The target is cyclic pyranopterin monophosphate synthase from Staphylococcus aureus.

Target sequence: MTEFTHINQQGHAKMVDVSDKQITKRTAVAHSSITVNKTIFKQISNNTNTKGNVLNTAQIAGIMAAKNTSTIIPMCHPLPLTGIDVHFSWDETNAPLYTLNIQTTVSTTGKTGVEMEALTAASATALTIYDMTKAVDKGMIIGETYLESKSGGKSGDFQRQSNQ

Starting minibinder: SEVEEAVRRIEALLEEHGIRFYLPDGELREMIETAAVVFFFHRLSEEEAVELLRDVGQSTRREAEREARRR

A model of the two together, with the target as the first chain:
Amino acid sequence: MTEFTHINQQGHAKMVDVSDKQITKRTAVAHSSITVNKTIFKQISNNTNTKGNVLNTAQIAGIMAAKNTSTIIPMCHPLPLTGIDVHFSWDETNAPLYTLNIQTTVSTTGKTGVEMEALTAASATALTIYDMTKAVDKGMIIGETYLESKSGGKSGDFQRQSNQ
Amino acid sequence: SEVEEAVRRIEALLEEHGIRFYLPDGELREMIETAAVVFFFHRLSEEEAVELLRDVGQSTRREAEREARRR
Repeated sequence: MTEFTHINQQGHAKMVDVSDKQITKRTAVAHSSITVNKTIFKQISNNTNTKGNVLNTAQIAGIMAAKNTSTIIPMCHPLPLTGIDVHFSWDETNAPLYTLNIQTTVSTTGKTGVEMEALTAASATALTIYDMTKAVDKGMIIGETYLESKSGGKSGDFQRQSNQ
Repeated sequence: SEVEEAVRRIEALLEEHGIRFYLPDGELREMIETAAVVFFFHRLSEEEAVELLRDVGQSTRREAEREARRR
């Protein structure tokens, strides 16, 4: 007779109680980037791209991607999101190459973290910038996409250290 | 044009639902035009469009608040 590990001492099946996950505010911050040449840098900065406003379109794309993460990532369930932010900043220190940093912040109230929503938003934002500017340079490189931080989960917070 | 019609529809939804984009005047118009083009291509329902517009508005508000604190 095979003995099950979830059987009490009287031989009855014991249901594992999963109800102890807490409903909390959960926040995740993700990063991505895209490195562009000077022509594209000026197009974005001066809003002269003929396909439209690059950063506005990419921001909307990031928000849409966060909301639709469950249709892209098969093991993610739909979540009600309470906040979605996309923030841009330029790194001009490596001219004639310019890196647009993308930081996404996603929040929810619930039992599940939003790391994948933040990561998916950052990725879609970068892809949208590539798509709108690729007529100038198909050789653009989207940088690393990674989780910067998360908070509000039972297992504690995560914060990326700059030297890792 | 179809884009101009979509812009008017976005403006109406913003007014009807009390949604504000926290952007300077020139940037406000550009964001509304961008939203109109994107939402038109995706054939969003009114309910879907309103929810997305609300998310965009909240994002612009938080960005404006960050910029105010840096001053």

All structures and binding effects here are computer predictions, not measurements.

Does the p.Ser59Tyr + p.Arg62Leu variant bind the target less well than the starting design, our first incumbent?

Result: Yes, it is predicted to bind far less well. The binder's Tyr59 keeps the hydrogen bond to target Gln59 and adds packing, but Leu62 gives up the salt bridge to target Asp85. Either mutation could be responsible, and neither is kept.

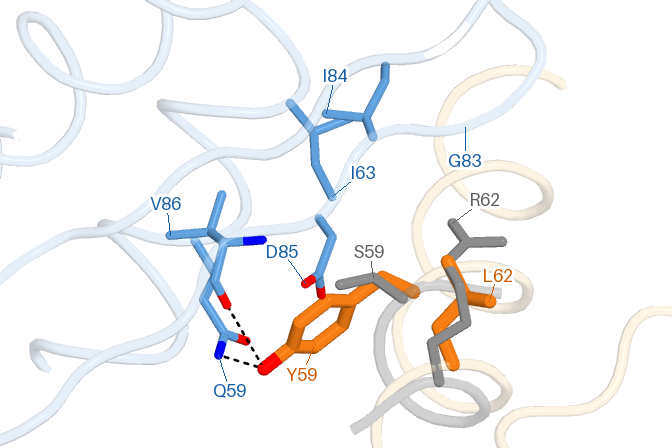
Close-up of p.Ser59Tyr + p.Arg62Leu, old side chains gray and new ones orange, with target residues including Gln59, Asp85 and Val86 in blue. The close-ups each come from a single predicted structure, whose polar contacts are dashed; the text follows the consensus of the predictions, so the two can differ.

What is the expected binding outcome of p.Glu30Gln + p.Thr34Asn + p.His42Phe?

Result: Greatly diminished binding is expected, so the incumbent stays. Originally, the binder's Glu30 hydrogen-bonds to target Asn47 and Asn53, its Thr34 rests on the target helix, and its His42 touches target Met64. The variant cannot be placed reliably, leaving the cause unknown.

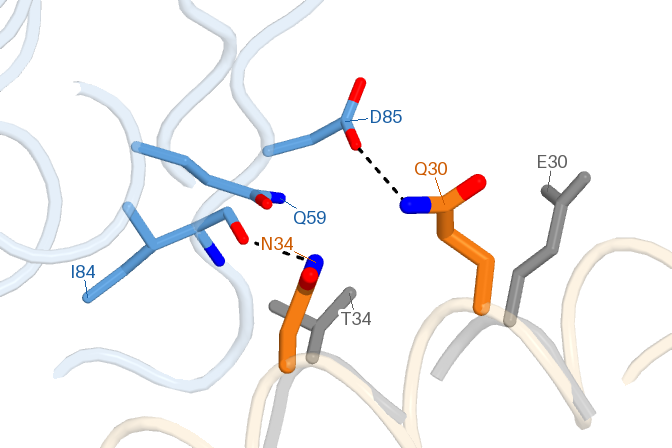
Mutations p.Glu30Gln + p.Thr34Asn with target Gln59, Ile84 and Asp85, the old binder overlaid on the new pose.

Suppose p.Val38Gln + p.Asp55Gly + p.Arg62Tyr were present. Would this become a poorer binder?

Result: Yes, a much poorer one in the prediction, with no dependable binding arrangement. The replaced side chains supply a hydrophobic contact with target Ile60 and salt bridges to target Lys67 and Asp85. Glycine may also destabilize the binder's third helix.

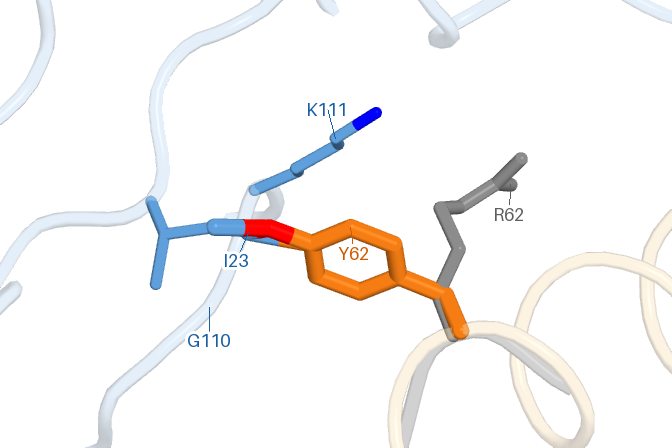
Mutation p.Arg62Tyr with target Ile23, Gly110 and Lys111, the old binder overlaid on the new pose.

So if I introduce p.Ala35Tyr + p.Arg62Lys, does binding go down?

Result: Yes, predicted binding drops sharply. The binder's Tyr35 packs against target Ile60, which alanine only grazes, while Lys62 touches target Asp85 without arginine's salt bridge. Perhaps the ring is too bulky here, but the contacts do not explain so large a drop.

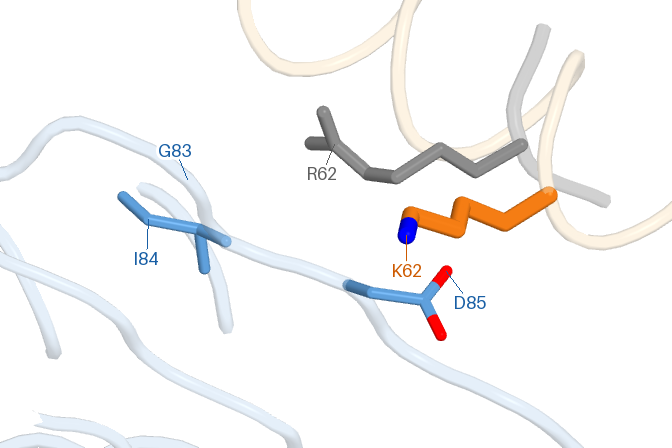
Mutation p.Arg62Lys beside target Gly83, Ile84 and Asp85.

Would p.Thr34Leu + p.Phe39Met + p.Glu51Tyr be considered an affinity-maturing change?

Result: No, it severely erodes predicted affinity. The binder's Leu34 keeps threonine's packing partners, Met39 makes no lasting contact, and Tyr51 reaches target Lys67 and Leu81. Meanwhile, polar links to target Asn47 and Asp85 disappear, suggesting that added bulk shifts the binder's seating.

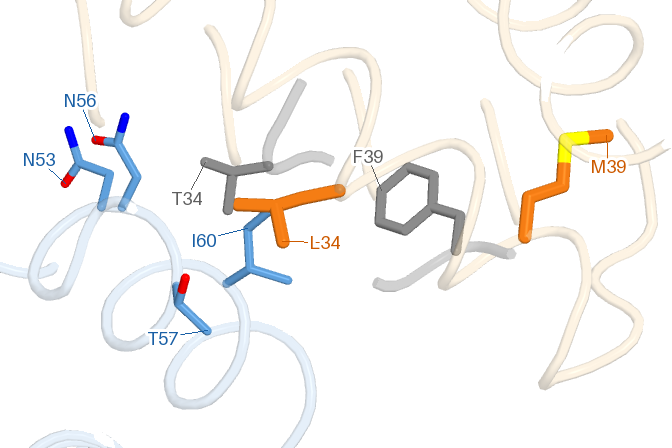
Mutations p.Thr34Leu + p.Phe39Met with target Asn56, Thr57 and Ile60.

Does the p.Glu30Leu + p.Gln58Tyr variant bind less well than the incumbent?

Result: No, it is predicted to bind far better and becomes the incumbent. Where glutamine hardly reaches the target, Tyr58 lies against target Gly83 and Ile84, and binder Ser59 gains a hydrogen bond to the backbone of target Val86. Glycine leaves room for a flat ring on a strand, which plausibly outweighs the hydrogen bonds Leu30 forfeits, though the mutations are not tested separately.

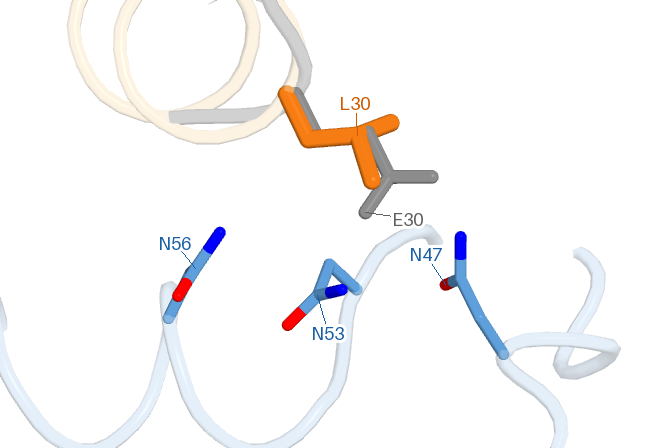
Mutation p.Glu30Leu beside target Asn47, Asn53 and Asn56.

What binding outcome should we expect from p.Leu14Arg + p.Leu30Asp + p.Thr34Ser?

Result: Slightly improved binding is expected, and all three mutations carry forward. The binder's Asp30 restores a hydrogen bond to target Asn47, a polar partner for a polar loop. Its Ser34 surrenders threonine's packing on the target helix, and Arg14 makes no stable contact. The source of the small gain is uncertain.

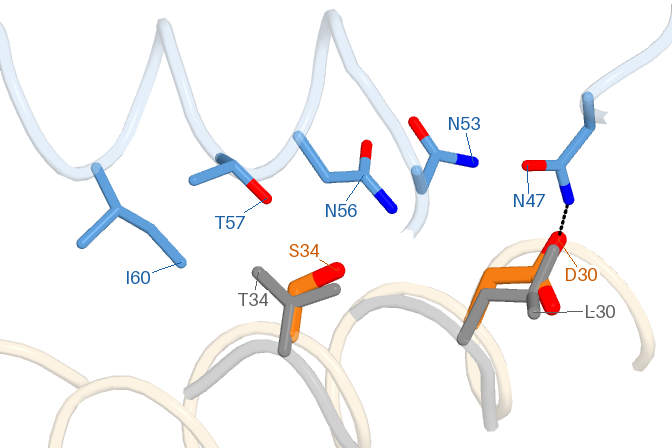
Mutations p.Leu30Asp + p.Thr34Ser with target Asn47, Asn53, Asn56 and Ile60.

Suppose the binder carried p.Tyr58Gln + p.Arg62Val. Would it be a poorer binder?

Result: Yes, a poorer one as modelled. The binder's Gln58 exchanges ring packing for a hydrogen bond to the backbone of target Thr82, and its Ser59 lets go of target Val86. Since Val62 still touches target Asp85, the missing ring is a reasonable suspect.

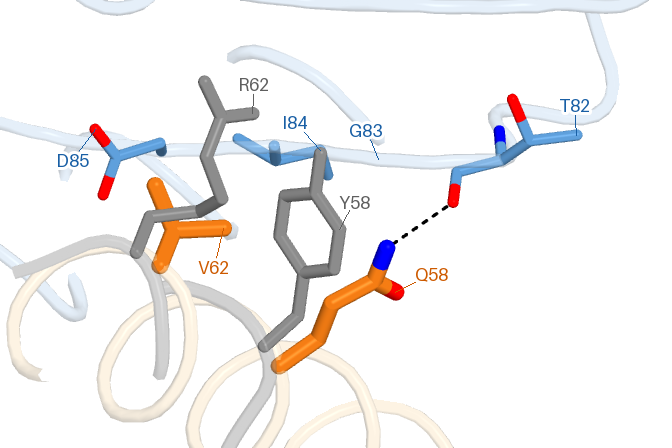
Mutations p.Tyr58Gln + p.Arg62Val along target Thr82 to Asp85.

If I introduce p.Asp30Glu + p.Ala35Leu + p.Tyr58Gln, does binding go down?

Result: No, predicted binding holds about steady, and the incumbent stays. The ring's packing is lost again, but the binder's Leu35 settles against target Ile60 and its Glu30 reaches target Asn53 as well as Asn47. These gains may offset the losses along the target strand.

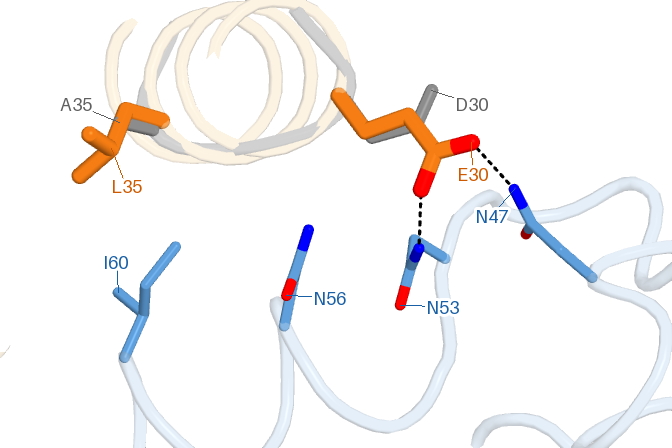
Mutations p.Asp30Glu + p.Ala35Leu with target Asn47, Asn53 and Ile60.

Would p.Ser34Glu + p.Val38Trp + p.Arg66Asn count as affinity maturation?

Result: No, computed affinity falls steeply. In the incumbent, Val38 fits against target Ile60 and Met64, and Arg66 engages target Asp85 and His87. A charge and a large ring may suit the hydrophobic helix face poorly, but the variant's placement is too uncertain to confirm this.

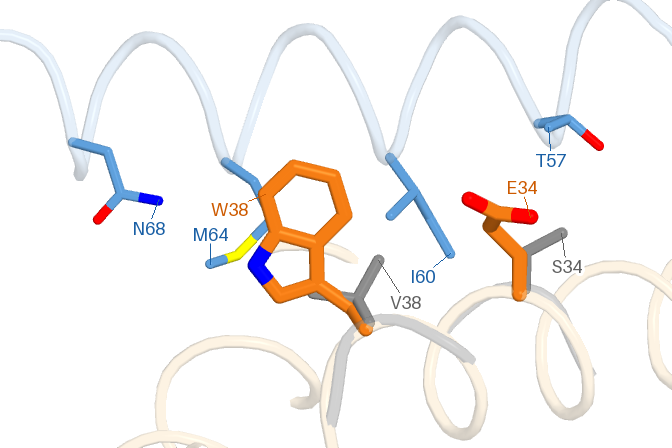
Mutations p.Ser34Glu + p.Val38Trp with target Thr57, Ile60 and Met64, the old binder overlaid on the new pose.

Does the p.Leu28Arg + p.Arg43Gly + p.Arg62Ala variant bind less well than the incumbent?

Result: No, about as well by prediction, and it is not adopted. Binder positions 28 and 43 have no persistent target contact, and Ala62 still touches target Asp85. Arginine at 62 therefore seems dispensable here, as does the hydrogen bond to target Asn47, which also disappears.

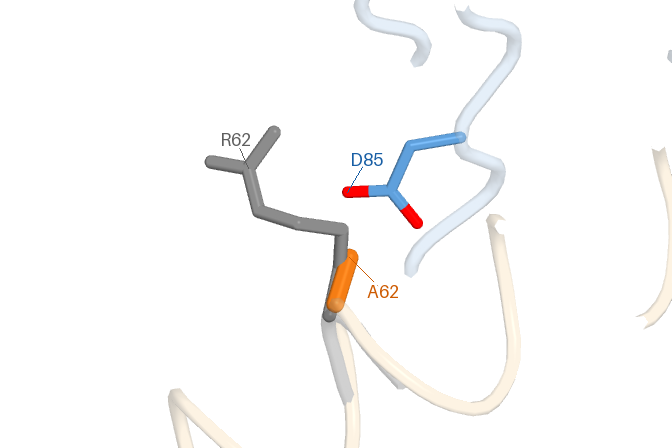
Mutation p.Arg62Ala beside target Asp85.

What is the expected effect of p.Ser59Asn + p.Glu63Tyr on binding?

Result: Diminished binding is expected. The binder's Asn59 bonds to the backbone of target Ile84 and Val86, but loses serine's hydrogen bonds to target Gln59 and Asp85. Its Tyr63 abandons glutamate's bond to target His87 without finding another partner. The exchange appears unfavorable overall.

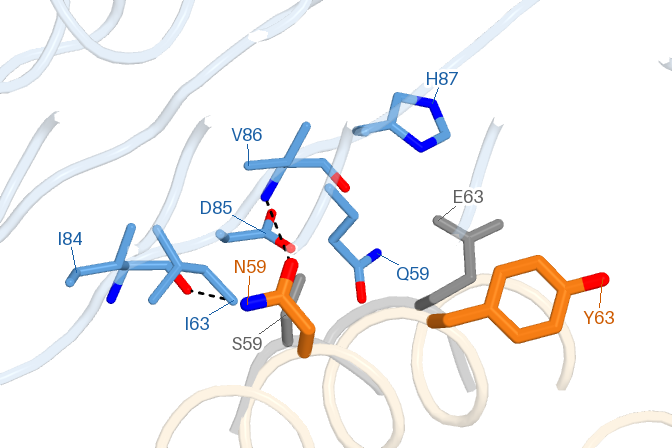
Mutations p.Ser59Asn + p.Glu63Tyr with target Gln59, Ile84, Val86 and His87.

Suppose p.Ser34Thr + p.Phe39Tyr + p.Tyr58Gln were present. Would the binder be poorer?

Result: Yes, it is predicted to be poorer. The binder's Thr34 recovers packing against target Asn56, Thr57 and Ile60, while position 39 stays disengaged. Its Gln58 only brushes the target strand, so the recovered helix contact may be too little to replace the ring.

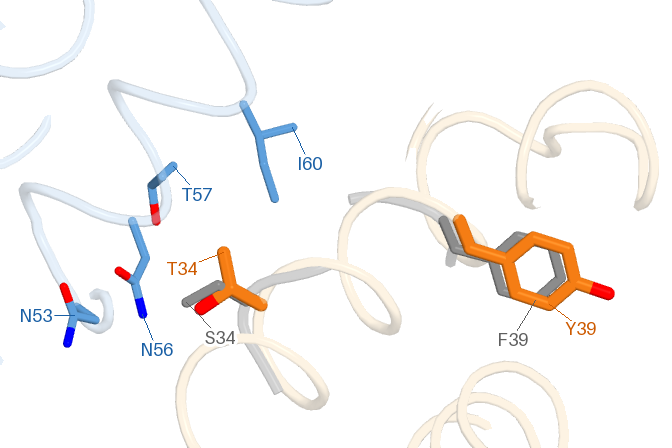
Mutations p.Ser34Thr + p.Phe39Tyr with target Asn56, Thr57 and Ile60.

So if I make p.Met31Leu + p.Arg66Gln, does binding fall?

Result: Yes, computed binding drops. The binder's Leu31 touches target Asn56 as methionine does. Its Gln66 hydrogen-bonds to target Asp85 and His87 but loses arginine's salt bridge and packing. The missing positive charge is a plausible cause, though Leu31 may contribute.

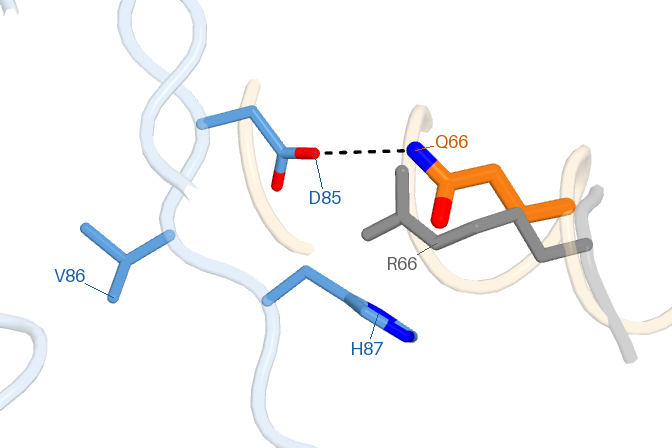
Mutation p.Arg66Gln beside target Asp85, Val86 and His87.

Is p.Asp30Glu + p.Ser34Thr + p.Ser59Asn an affinity-maturing change?

Result: Probably not, as predicted affinity seems to erode. The binder's Glu30 adds a bond to target Asn53, Thr34 regains helix packing, and Asn59 moves its backbone hydrogen bond from target Val86 to Ile84. These mostly richer contacts do not explain the likely decline.

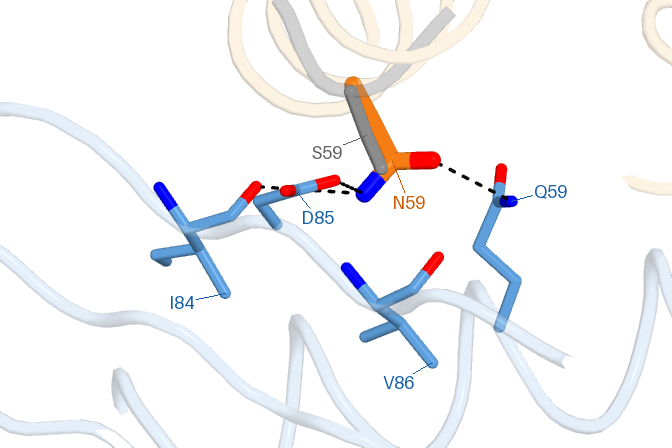
Mutation p.Ser59Asn with target Gln59, Ile84, Asp85 and Val86.

Does the p.Ala35Leu + p.Ser59Met + p.Glu63Gln variant bind less well than the incumbent?

Result: No, it is predicted to bind slightly better and takes over as incumbent. The binder's Met59 trades hydrogen bonds for packing across target Gln59, Ile63, Asp85 and Val86, its flexible chain spanning helix and strand. Its Leu35 covers target Ile60, while Gln63 loses the bond to target His87. Added hydrophobic contact may narrowly outweigh the polar losses.

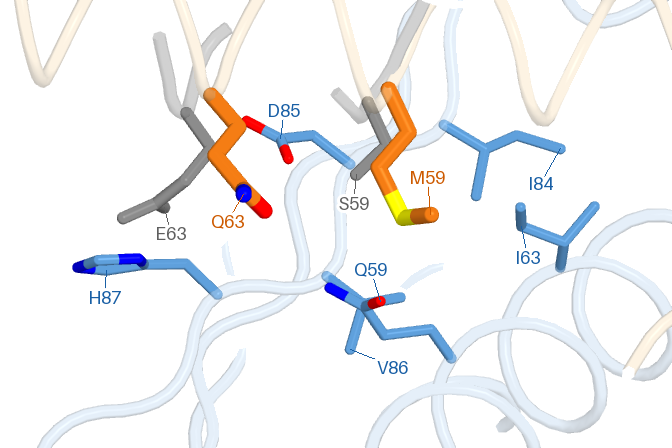
Mutations p.Ser59Met + p.Glu63Gln with target Gln59, Ile63, Val86 and His87.

What is the expected binding outcome of p.His42Arg + p.Tyr58Gln + p.Met59Asn?

Result: Binding is expected to diminish. The binder's Arg42 scarcely meets target Met64, Gln58 loses the ring's hold on the strand, and Asn59 replaces methionine's packing with hydrogen bonds to target Gln59 and Val86. Such bonds must compete with water and may not repay the lost packing.

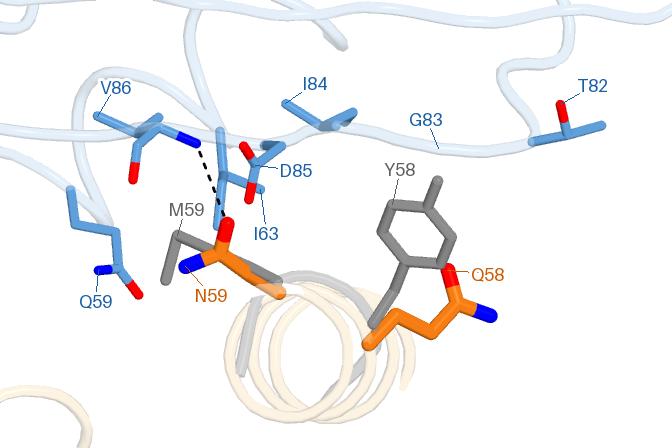
Mutations p.Tyr58Gln + p.Met59Asn with target Gln59, Ile63, Gly83 and Val86.

Suppose we add p.Phe41Ala + p.Tyr58Gln + p.Arg70Ala. Would this become a poorer binder?

Result: No, it is modelled as about equally good, and the incumbent remains. Binder positions 41 and 70 do not engage the target. The ring's packing goes, but binder Leu52 gains contact with target Ile60, and binder Arg62 bonds to the backbone of target Ile84. These adjustments may compensate, so tyrosine appears not to be essential.

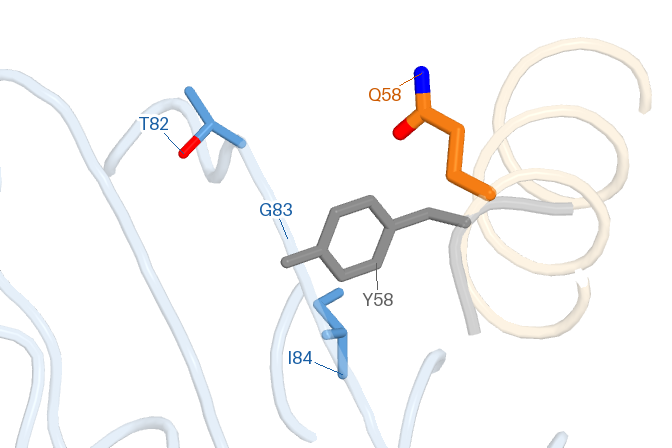
Mutation p.Tyr58Gln beside target Thr82, Gly83 and Ile84.

If I introduce p.Asp30Tyr + p.Tyr58Phe + p.Arg62Asn, does binding go down?

Result: Yes, it drops in the prediction. The binder's Tyr30 retains the bond to target Asn47, but Phe58 keeps contact with target Gly83 while losing Ile84, and Asn62 only skims target Asp85. A looser hold on the strand could explain the decline.

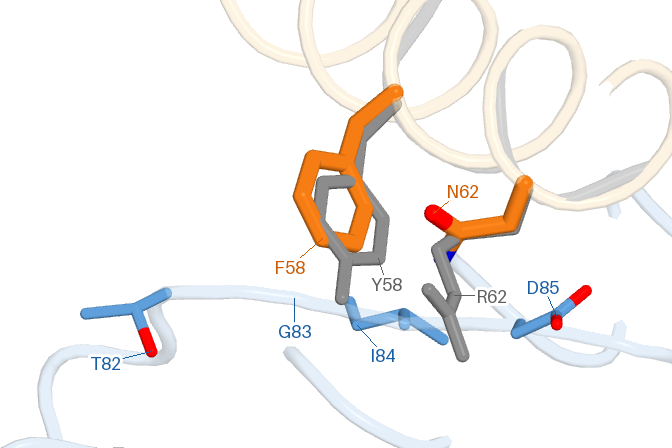
Mutations p.Tyr58Phe + p.Arg62Asn along target Thr82 to Asp85.

The best design overall carries p.Leu14Arg + p.Glu30Asp + p.Thr34Ser + p.Ala35Leu + p.Gln58Tyr + p.Ser59Met + p.Glu63Gln. It has a confidently modelled interface and is predicted to bind far better than the starting design.

Final sequence: SEVEEAVRRIEALREEHGIRFYLPDGELRDMIESLAVVFFFHRLSEEEAVELLRDVGYMTRRQAEREARRR

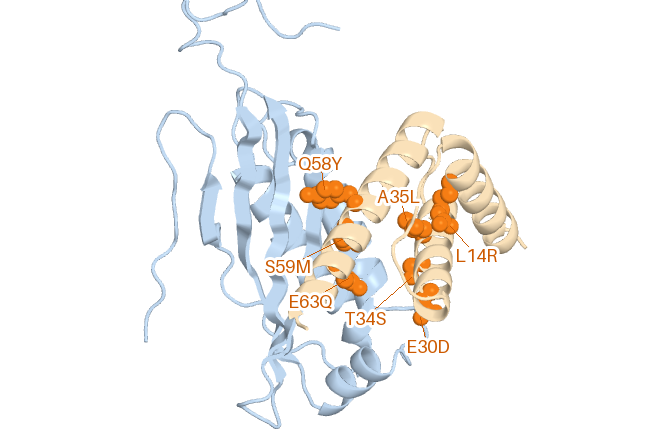
The whole final complex, target pale blue and binder pale orange, with side chains that differ from the start as orange spheres.

The predictions favor a binder that covers the target's hydrophobic helix face and also grips the neighboring strand. Binder Met31, Leu35, Val38, His42 and Leu52 provide mostly nonpolar cover for target Ile60, Ile63 and Met64. At the strand, the preferred design places Tyr58 over target Gly83 and Ile84, although glutamine is tolerated in some combinations, and uses a flexible, hydrophobic Met59 to reach both surfaces. Complementary charges flank this core: binder Glu51 and Asp55 for target Lys67, and binder Arg66 for target Asp85. Binder Asp30 offers an apparently optional bond to target Asn47, and position 62 can tolerate alanine.

Because the mutations come in groups, the cautions are tentative. The predictions disfavor variants with side chains larger than threonine at binder position 34, glutamine or tryptophan at 38, tyrosine at 35, asparagine or tyrosine at 59, or a neutral amide in place of the positive charge at 66.